Antibody variants against an RNA-binding S4 domain-containing protein

The target was an RNA-binding S4 domain-containing protein from Alphaproteobacteria. The site comprised a helix near the C terminus of the sequence shown, together with neighbouring strands and loops.

Target sequence: MTDTPTLRLDVWLWRTRFFKTRALSGTYIRKRGVRLTRNGQTRRVNKPGTAICVGDVVTLARGAHIRTVEVLDLGTRRGPAEEAAAMYTTLETDT

Starting antibody Fv: VH: EVQLLESGGGLVQPGGSLRLSCAASGFKVSKARMSWVRQAPGKGLEWVSSIKEDRDYKYYADSVKGRFTISRDNSKNTLYLQMNSLRAEDTAVYYCARLFFFDLGGLRPIQVWGQGTTVTVSS VL: QAVLTQPASLSASPGASASLTCTLRSGISVGSKLVYWYQQKPGSPPQYLLRYYSDSSKQQGSGVPSRFSGSKDASANAGILLISGLQSEDEADYYCMIAHGITIVFGGGTKLTVL

Computed backbone of the complex, before any changes:
């Protein structure tokens, strides 16, 4: 089977409420880039349409702090804040 | 080392209340999504409740919504489950668990379960 | 309401393979879910084995032998735990789990007997 579901990165960051609008999400990705870790390999992506899937790890800067989260769900909508927060979990580093 | 230790179980009559505690060591409960999972005698695992890391979002199974309250005290590094209006079907071993945690340096999730505390609801 | 269904029991011989299924019901595709697997022995809490989303997104638990592996059967809408080279110590209860929306759902569990 080859139809593993994916979602655009700009949409996911908007659905999860990391960004208030999809436009802000896309602008951030283009200008600052986002680190995407899959199967132990990390790359920086700067295209808002980058496909992500469940299990991916996304790293971005929010204010003065780095946020690293694992995708638990792609979602179907930008819902209430508690629904959005359930779509990911925050990861700790070694340090 | 990372450990979870539950306490507060016991025998209680239907309609009664109990508060379970889960003391964590080796990590901060504020930085992990914490969950309660129960297992009735001879039965399978059933998710009860979770609390989001760094936030006060709380999630409940329909079977306990309105009767149970999950909380944490970050200064004591302790997770709680307040159980009210207890019923016979709440009889179970209650586990505290960290189900969604990954060590990015090793890229290996480190899930942790406590040993459980037994709640018996019986007249 | 997401429901995971597992067969109640399964028997297999030492050295053989066991394929434990975890069927997702209620019109939700298993392809969109990260499937977690746990082993539980009597008197002990569950132990994490592995998780599987796809061959490019999977993770083995620390210290879990490579003879344990995950996969999916899209036609059955099921997660699969494969245990090859069965050993007597693999006799245990096995649970699958998914996160769905705000909830966490466990399967009913499969008791694996190694004879």
């Amino acid at each position: 089977m080859t139809d593993t579901p994916t979602l655009r990165l700009d949409v996911w960051l908007w659905r999860t409420r990391f960004f208030k609008t999809r436009a802000l999400s896309g602008t951030y990705i283009r200008k600052r880039g986002v680190r995407l870790t899959r199967n132990g390999q990390t790359r920086r992506v700067n295209k808002p349409g980058t496909a992500i899937c469940v299990g991916d790890v996304v790293t971005l800067a929010r204010g003065a702090h780095i946020r690293t989260v694992e995708v638990l769900d792609l979602g179907t909508r930008r819902g209430p804040a508690e629904e959005a927060a359930a779509m990911y979990t925050t990861l700790e580093t070694d340090t | 080392e990372v450990q979870l230790l539950e306490s507060g179980g016991g025998l209680v009559q239907p309609g009664g209340s109990l508060r379970l505690s889960c003391a964590a060591s080796g990590f901060k409960v504020s930085k992990a999504r914490m969950s309660w999972v129960r297992q009735a005698p001879g039965k399978g695992l059933e998710w009860v409740s979770s609390i989001k890391e760094d936030r006060d979002y709380k999630y409940y199974a329909d079977s306990v919504k309105g009767r149970f309250t999950i909380s944490r005290d970050n200064s004591k590094n302790t997770l709680y489950l307040q159980m009210n209006s207890l019923r016979a079907e709440d009889t179970a071993v209650y586990y505290c668990a960290r189900l969604f945690f990954f060590d990015l340096g090793g890229l290996r999730p480190i899930q942790v379960w406590g040993q459980g505390t037994t709640v018996t609801v019986s007249s | 309401q997401a429901v995971l269904t597992q067969p109640a029991s399964l028997s297999a011989s030492p050295g053989a393979s066991a394929s434990l299924t975890c069927t997702l019901r209620s019109g939700i595709s298993v392809g969109s879910k990260l499937v977690y697997w746990y082993q539980q022995k009597p008197g002990s809490p569950p132990q994490y084995l592995l998780r599987y989303y796809s061959d490019s997104s999977k993770q083995q638990g620390s210290g879990v032998p490579s003879r344990f592996s995950g996969s999916k059967d899209a036609s059955a809408n099921a997660g699969i735990l494969l245990i090859s080279g069965l050993q007597s110590e693999d006799e245990a209860d096995y649970y699958c789990m998914i996160a769905h929306g705000i909830t966490i759902v466990f399967g009913g569990g499969t008791k694996l007997t190694v004879l």

All structures and binding effects described here were predicted by computation, and none was measured. Antibody residues are marked HC (heavy chain) or LC (light chain) and numbered sequentially along each chain; unmarked residues belong to the target. Each candidate was built on and compared with the current lead, initially the starting design, and its mutations were carried forward only if it became the lead.

1. HC Lys52Leu, in CDR-H2, left the modelled interface essentially unchanged. The lysine had packed against target Ala85 and Tyr88 and hydrogen-bonded to their backbones, whereas leucine kept only the packing on Ala85. Those hydrogen bonds therefore seemed to bring little net benefit.

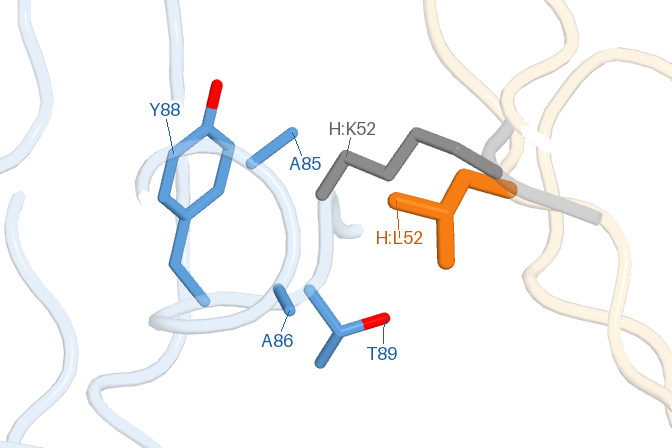
HC Lys52Leu beside target Ala85, Ala86, Tyr88 and Thr89, with the old side chain in gray, the new in orange and target residues in blue. Each close-up shows one of several predicted models, with close polar atoms joined by dashes; some don't hold up in repeat predictions, and the text doesn't count them.

2. HC Glu53Arg + LC Arg51Tyr + LC Gly101Glu was predicted to diminish binding severely. In the lead, HC Glu53 of CDR-H2 hydrogen-bonded to target Thr89 and Thr90, framework LC Arg51 formed a salt bridge with Glu70, and LC Gly101 of CDR-L3 grazed Asp73 and Ala86. The mutant could not be placed reliably on the target, so its contacts were unknown. Charge reversal, removal of the salt bridge and a new carboxylate near Asp73 were all plausible causes.

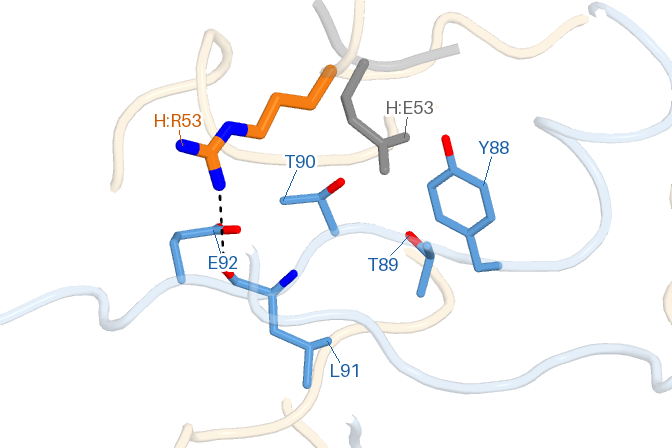
HC Glu53Arg with the target stretch from Tyr88 to Glu92.

3. With HC Tyr57Leu + HC Phe102Tyr + LC Lys33Asp, the modelled interface deteriorated. HC Tyr57 of CDR-H2 had covered Ala81, Glu82 and Ala85 on the target helix, which leucine hardly reached. In CDR-H3, HC Tyr102 kept Leu91 but exchanged Glu70 for Glu92. The CDR-L1 aspartate lost the lysine's faint contact with Asp73, possibly through charge repulsion, while LC Ile102 gained packing on Glu82. The decline could not be assigned to one mutation.

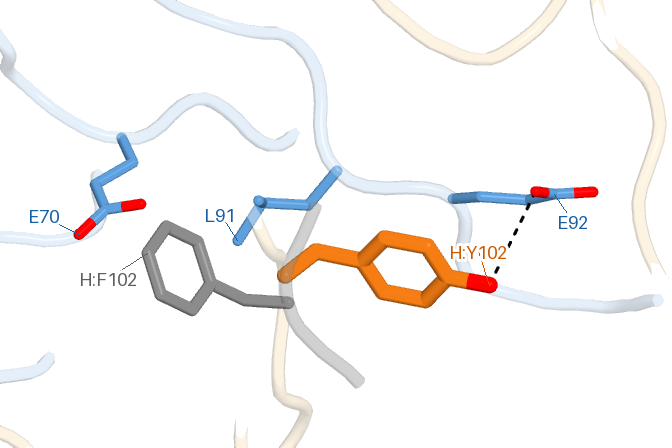
HC Phe102Tyr near target Glu70, Leu91 and Glu92.

4. HC Phe100Leu, in CDR-H3, had no appreciable effect on predicted binding. The phenyl ring had rested on target Leu72 and Thr89, and the smaller leucine only brushed these and Glu70. Close aromatic packing appeared dispensable here.

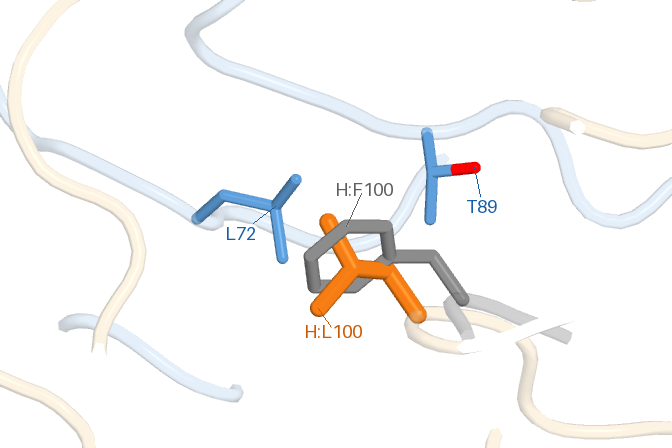
HC Phe100Leu beside target Leu72 and Thr89.

5. LC Ile102Thr, in CDR-L3, was level with the current lead. Packing moved along the target helix from Ala86 to Glu83, suggesting that a smaller, more polar side chain could trade one contact for another of similar value.

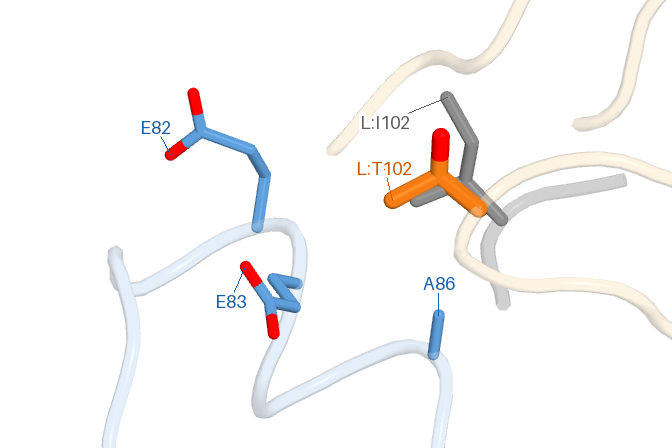
LC Ile102Thr with target Glu82, Glu83 and Ala86.

6. After LC Ser54Ile, in CDR-L2, predicted binding stayed about the same. Serine had skimmed target Thr4, and isoleucine made similarly light contact with Pro5 and Cys53. Neighbouring LC Tyr53 shifted its packing from Thr4 to Pro5. Hydrogen bonds appeared from HC Arg33 to the Ala86 backbone and from LC Ser29 to Asp3, while HC Leu104 left Leu91. These gains and losses may have offset one another.

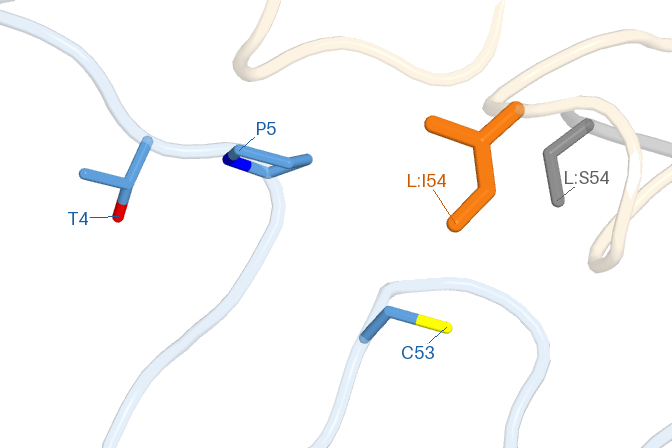
LC Ser54Ile near target Thr4, Pro5 and Cys53.

7. HC Tyr57Trp + HC Asp103Ile + LC Ser32Phe made little difference to the modelled interface. Tryptophan covered target Ala81, Glu82 and Ala85 as tyrosine had, consistent with either flat ring suiting this helix face. The CDR-H3 isoleucine replaced marginal contacts at Glu92, Thr93 and Asp94 with a marginal one at Val57. In CDR-L1, phenylalanine packed on Pro5, which serine had only grazed. HC Arg33 gained a hydrogen bond to the Ala86 backbone, and HC Lys52 lost its bond to Ala85.

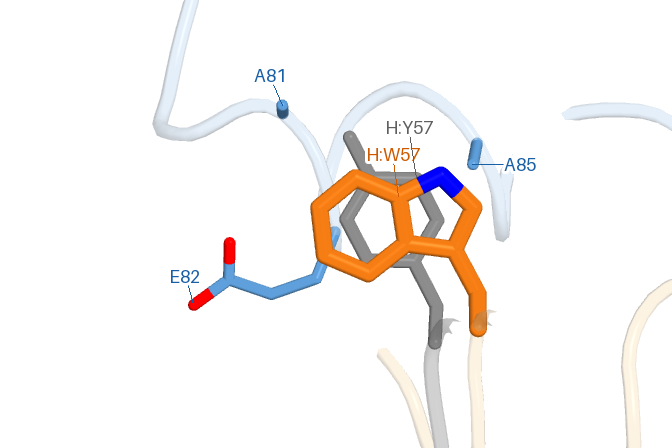
HC Tyr57Trp beside target Ala81, Glu82 and Ala85.

8. LC Leu34Phe, in CDR-L1, was predicted to boost binding and became the current lead. Leucine had packed on target Val54 alone, and phenylalanine extended the contact to Gly55. The ring may have fitted this valine and the adjoining backbone better than branched leucine did.

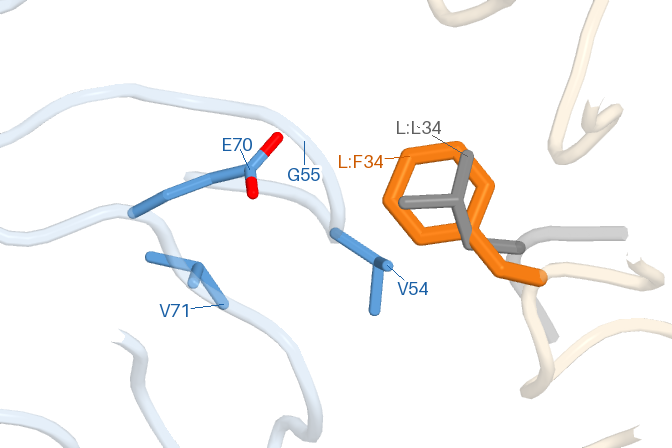
LC Leu34Phe with target Val54, Gly55, Glu70 and Val71.

9. LC Ser57Ile, in CDR-L2, caused the modelled interface to deteriorate. The serine had hydrogen-bonded to the backbone of target Val54, whereas isoleucine packed on Cys53. New hydrogen bonds from HC Arg33 to the Ala85 backbone and from HC Glu53 to Thr89 did not compensate. A likely cost was depriving a polar backbone group of its partner.

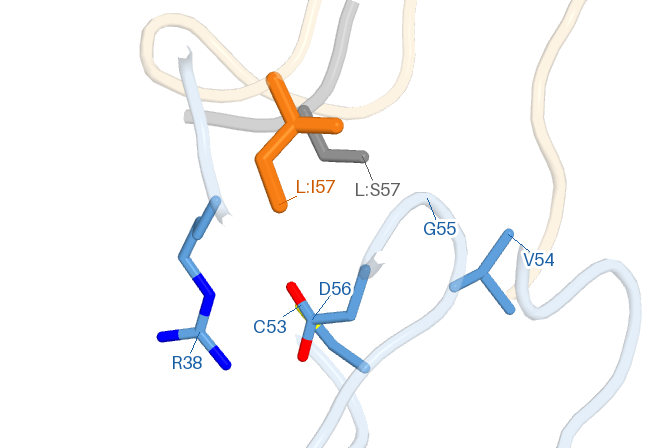
LC Ser57Ile near target Arg38 and the stretch from Cys53 to Asp56.

10. With LC Phe34Met, the modelled interface improved, and methionine replaced phenylalanine in the current lead. It kept the packing on target Val54 but not on Gly55, so that extra contact was evidently unnecessary. Elsewhere, HC Glu53 gained a hydrogen bond to Thr89 and LC Ile102 packed on Ala86. Flexible, unbranched methionine may have let the antibody settle more comfortably, although its own contacts did not explain its advantage over leucine.

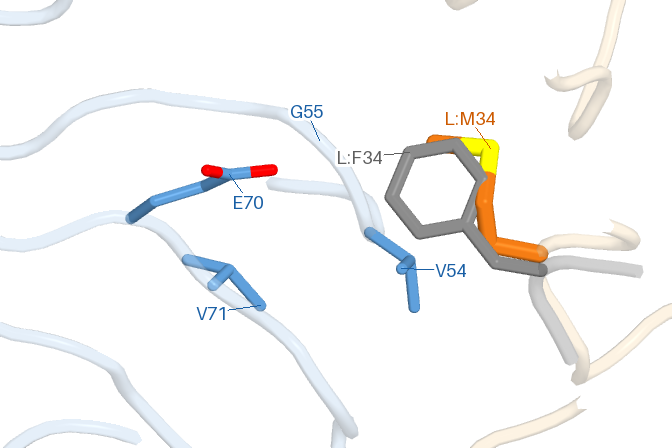
LC Phe34Met with target Val54, Gly55, Glu70 and Val71.

11. HC Lys31Thr + HC Phe100Tyr + LC Ser57Tyr made the modelled interface deteriorate sharply. In CDR-H1, threonine hydrogen-bonded to target Glu92, where lysine had only brushed Thr90. HC Tyr100 kept Leu72 but lost Thr89. LC Tyr57 spread over Arg38, Asn39 and Cys53 through Asp56, bonding to the backbone of Gly55 instead of Val54. LC Ser32 gained packing on Pro5, but HC Lys52 lost its bond to Ala85 and HC Phe102 its packing on Glu70. Bulk at LC 57 may have displaced the antibody, in keeping with candidate 9, but the mutations were not separated.

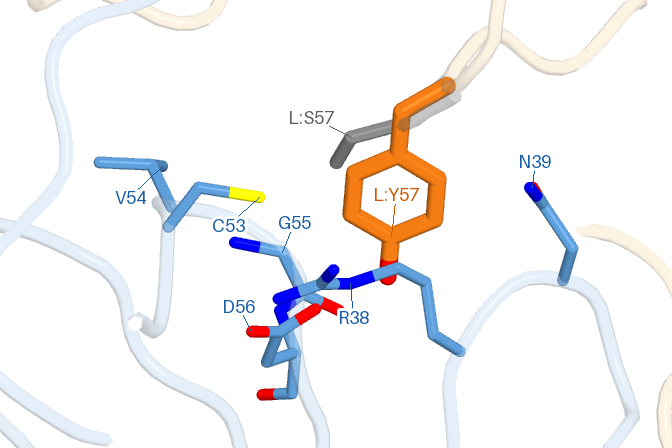
LC Ser57Tyr beside target Arg38, Asn39 and Cys53 through Asp56.

12. HC Glu53Gln + LC Gly31Ala + LC Ala99Leu left predicted binding roughly where it was. Glutamine retained packing on target Thr90 and the bond to its backbone, but lost the bonds to the threonine side chains. Faint contacts became packing for LC Ala31 (CDR-L1) on Pro5 and LC Leu99 (CDR-L3) on Leu72, and HC Phe102 gained Thr68, Val69 and Thr89. Meanwhile, LC Lys33 lost a salt bridge with Asp73 and HC Lys52 its bond to Ala85. Added packing may have balanced the polar losses.

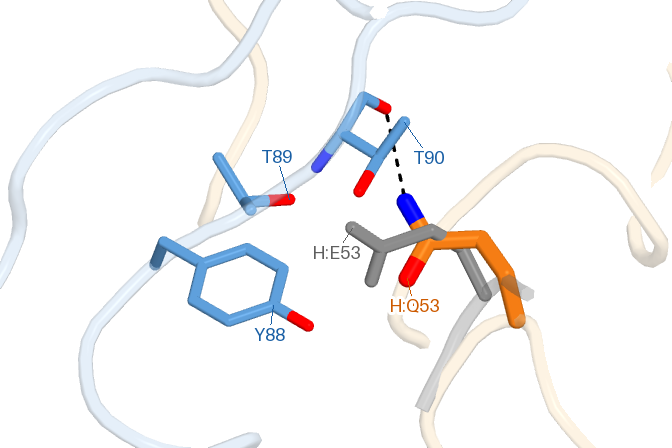
HC Glu53Gln near target Tyr88, Thr89 and Thr90.

13. The modelled interface held steady with HC Lys52Asn. The shorter asparagine scarcely reached target Ala85 and gave up the lysine's bonds to the backbone, while nearby HC Asp54 gained a hydrogen bond to Tyr88. Together with candidate 1, this suggested that lysine was not required here.

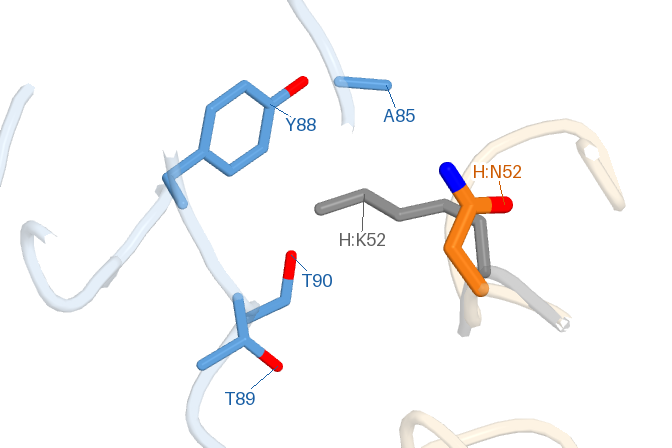
HC Lys52Asn with target Ala85, Tyr88, Thr89 and Thr90.

14. LC Gly31Glu was approximately neutral for predicted binding. Glutamate packed on target Pro5, which glycine had hardly contacted, but HC Phe102 lost its packing on Glu70. As in candidates 7 and 12, reaching Pro5 from CDR-L1 came with no net gain.

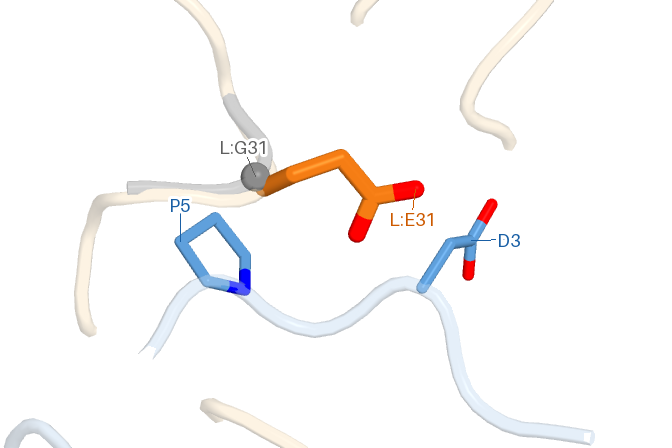
LC Gly31Glu beside target Asp3 and Pro5.

15. HC Leu107His, in CDR-H3, produced no clear change in the modelled interface. Leucine had only skimmed target Thr37 and Gly40, and histidine made no persistent contact. This peripheral position apparently had little to lose.

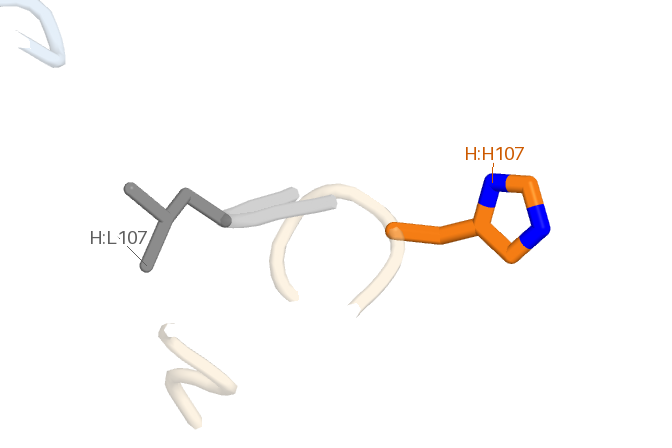
HC Leu107His, with the old binder laid onto the new pose and no target residue close enough to be drawn.

16. LC Ser54Leu improved the modelled interface and was carried into the current lead. Serine, which by then packed on target Thr4, gave way to leucine packing on Pro5, and LC Tyr53 made the same switch. That tyrosine shift had also accompanied isoleucine in candidate 6, without benefit. Leucine's closer fit against the nonpolar proline ring was therefore the likelier explanation, although the two mutations were made in different leads.

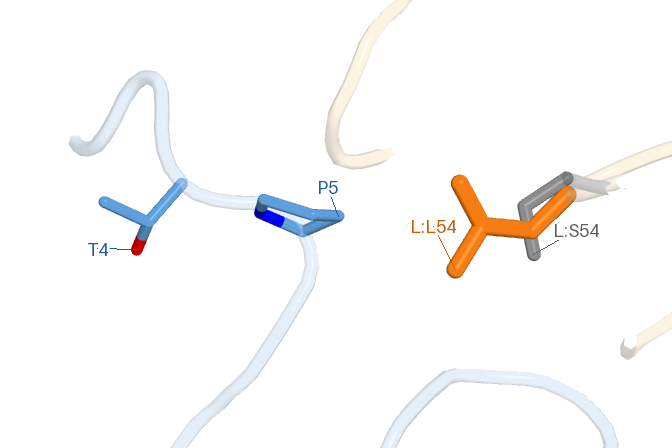
LC Ser54Leu near target Thr4 and Pro5.

17. The framework mutation LC Arg51His was predicted to diminish binding. The salt bridge with target Glu70 disappeared, and histidine, shorter and mostly uncharged, found no stable contact. New packing of HC Leu104 on Leu91 did not make up the loss. This single mutation pointed to the value of the charge pair, which had also been removed in candidate 2.

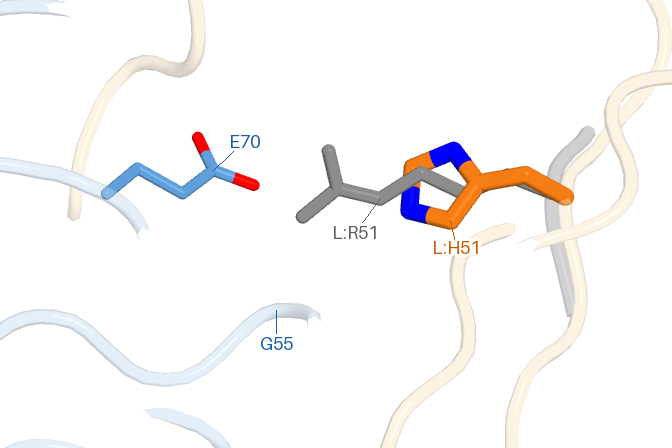
LC Arg51His with target Gly55 and Glu70.

18. HC Phe101Gly + HC Phe102Leu + LC Ala99Leu was predicted to boost binding and became the current lead. Both CDR-H3 phenylalanines had been only loosely engaged in the preceding lead. HC Leu102 packed on target Glu70 and Leu91, while HC Gly101 lay lightly against Glu70, Thr89 and Leu91. LC Leu99 packed on Leu72, and HC Leu104 and HC Leu107 gained Thr93 and Gly40, respectively. Removing bulky rings may have let CDR-H3 sit closer. No mutation could be credited alone, and LC Ala99Leu had also appeared in the neutral candidate 12.

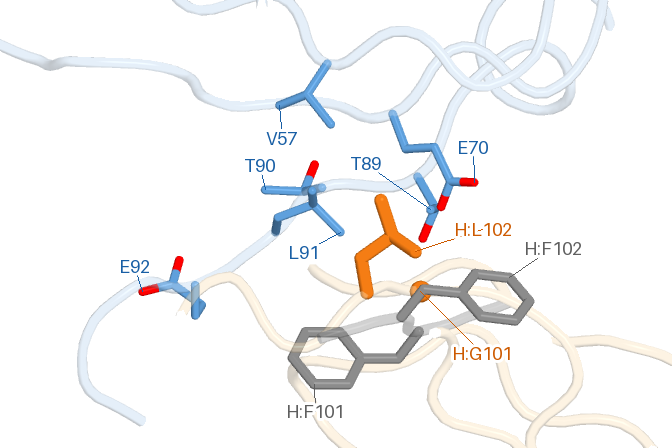
HC Phe101Gly + HC Phe102Leu beside target Val57, Glu70 and Thr89 through Glu92.

Candidate 18 was the best design overall, with a confidently modelled interface that was greatly improved over the start. It carried HC Phe101Gly + HC Phe102Leu + LC Leu34Met + LC Ser54Leu + LC Ala99Leu.

Final antibody Fv: VH: EVQLLESGGGLVQPGGSLRLSCAASGFKVSKARMSWVRQAPGKGLEWVSSIKEDRDYKYYADSVKGRFTISRDNSKNTLYLQMNSLRAEDTAVYYCARLFGLDLGGLRPIQVWGQGTTVTVSS VL: QAVLTQPASLSASPGASASLTCTLRSGISVGSKMVYWYQQKPGSPPQYLLRYYLDSSKQQGSGVPSRFSGSKDASANAGILLISGLQSEDEADYYCMILHGITIVFGGGTKLTVL

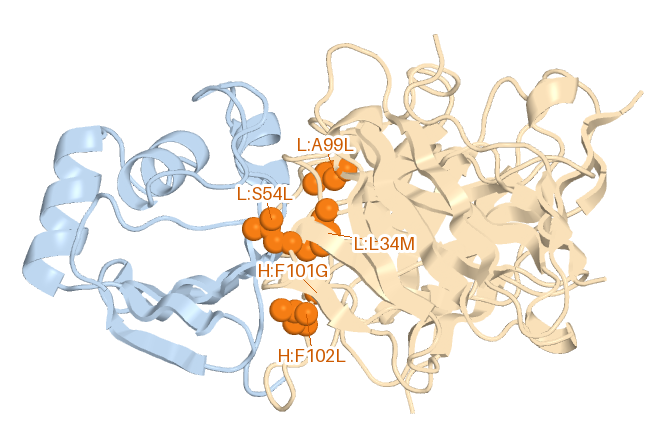
The whole final complex, with the target in pale blue, the antibody in pale orange and side chains that differ from the start as orange spheres.

The predictions favored a binder that combined specific polar contacts with well-fitted nonpolar packing. The clearest preferences were on the light chain: a long, positive arginine at LC 51 for target Glu70, a small hydrogen-bonding serine at LC 57 for the Val54 backbone, flexible methionine at LC 34 against Val54, and leucine at LC 54 against Pro5. Glycine at HC 101, leucine at HC 102 against Glu70 and Leu91, and leucine at LC 99 against Leu72 were favored as a set. Combined mutations gave weaker support for an aromatic ring at HC 57 over the helix and a hydrogen-bonding glutamate or glutamine at HC 53 beside Thr90. HC 52, HC 100, HC 107, LC 31 and LC 102 tolerated the single mutations tried. The predictions disfavored removing the positive charge opposite Glu70 or placing a bulky side chain at LC 57 and, less certainly, introducing acidic residues near Asp73.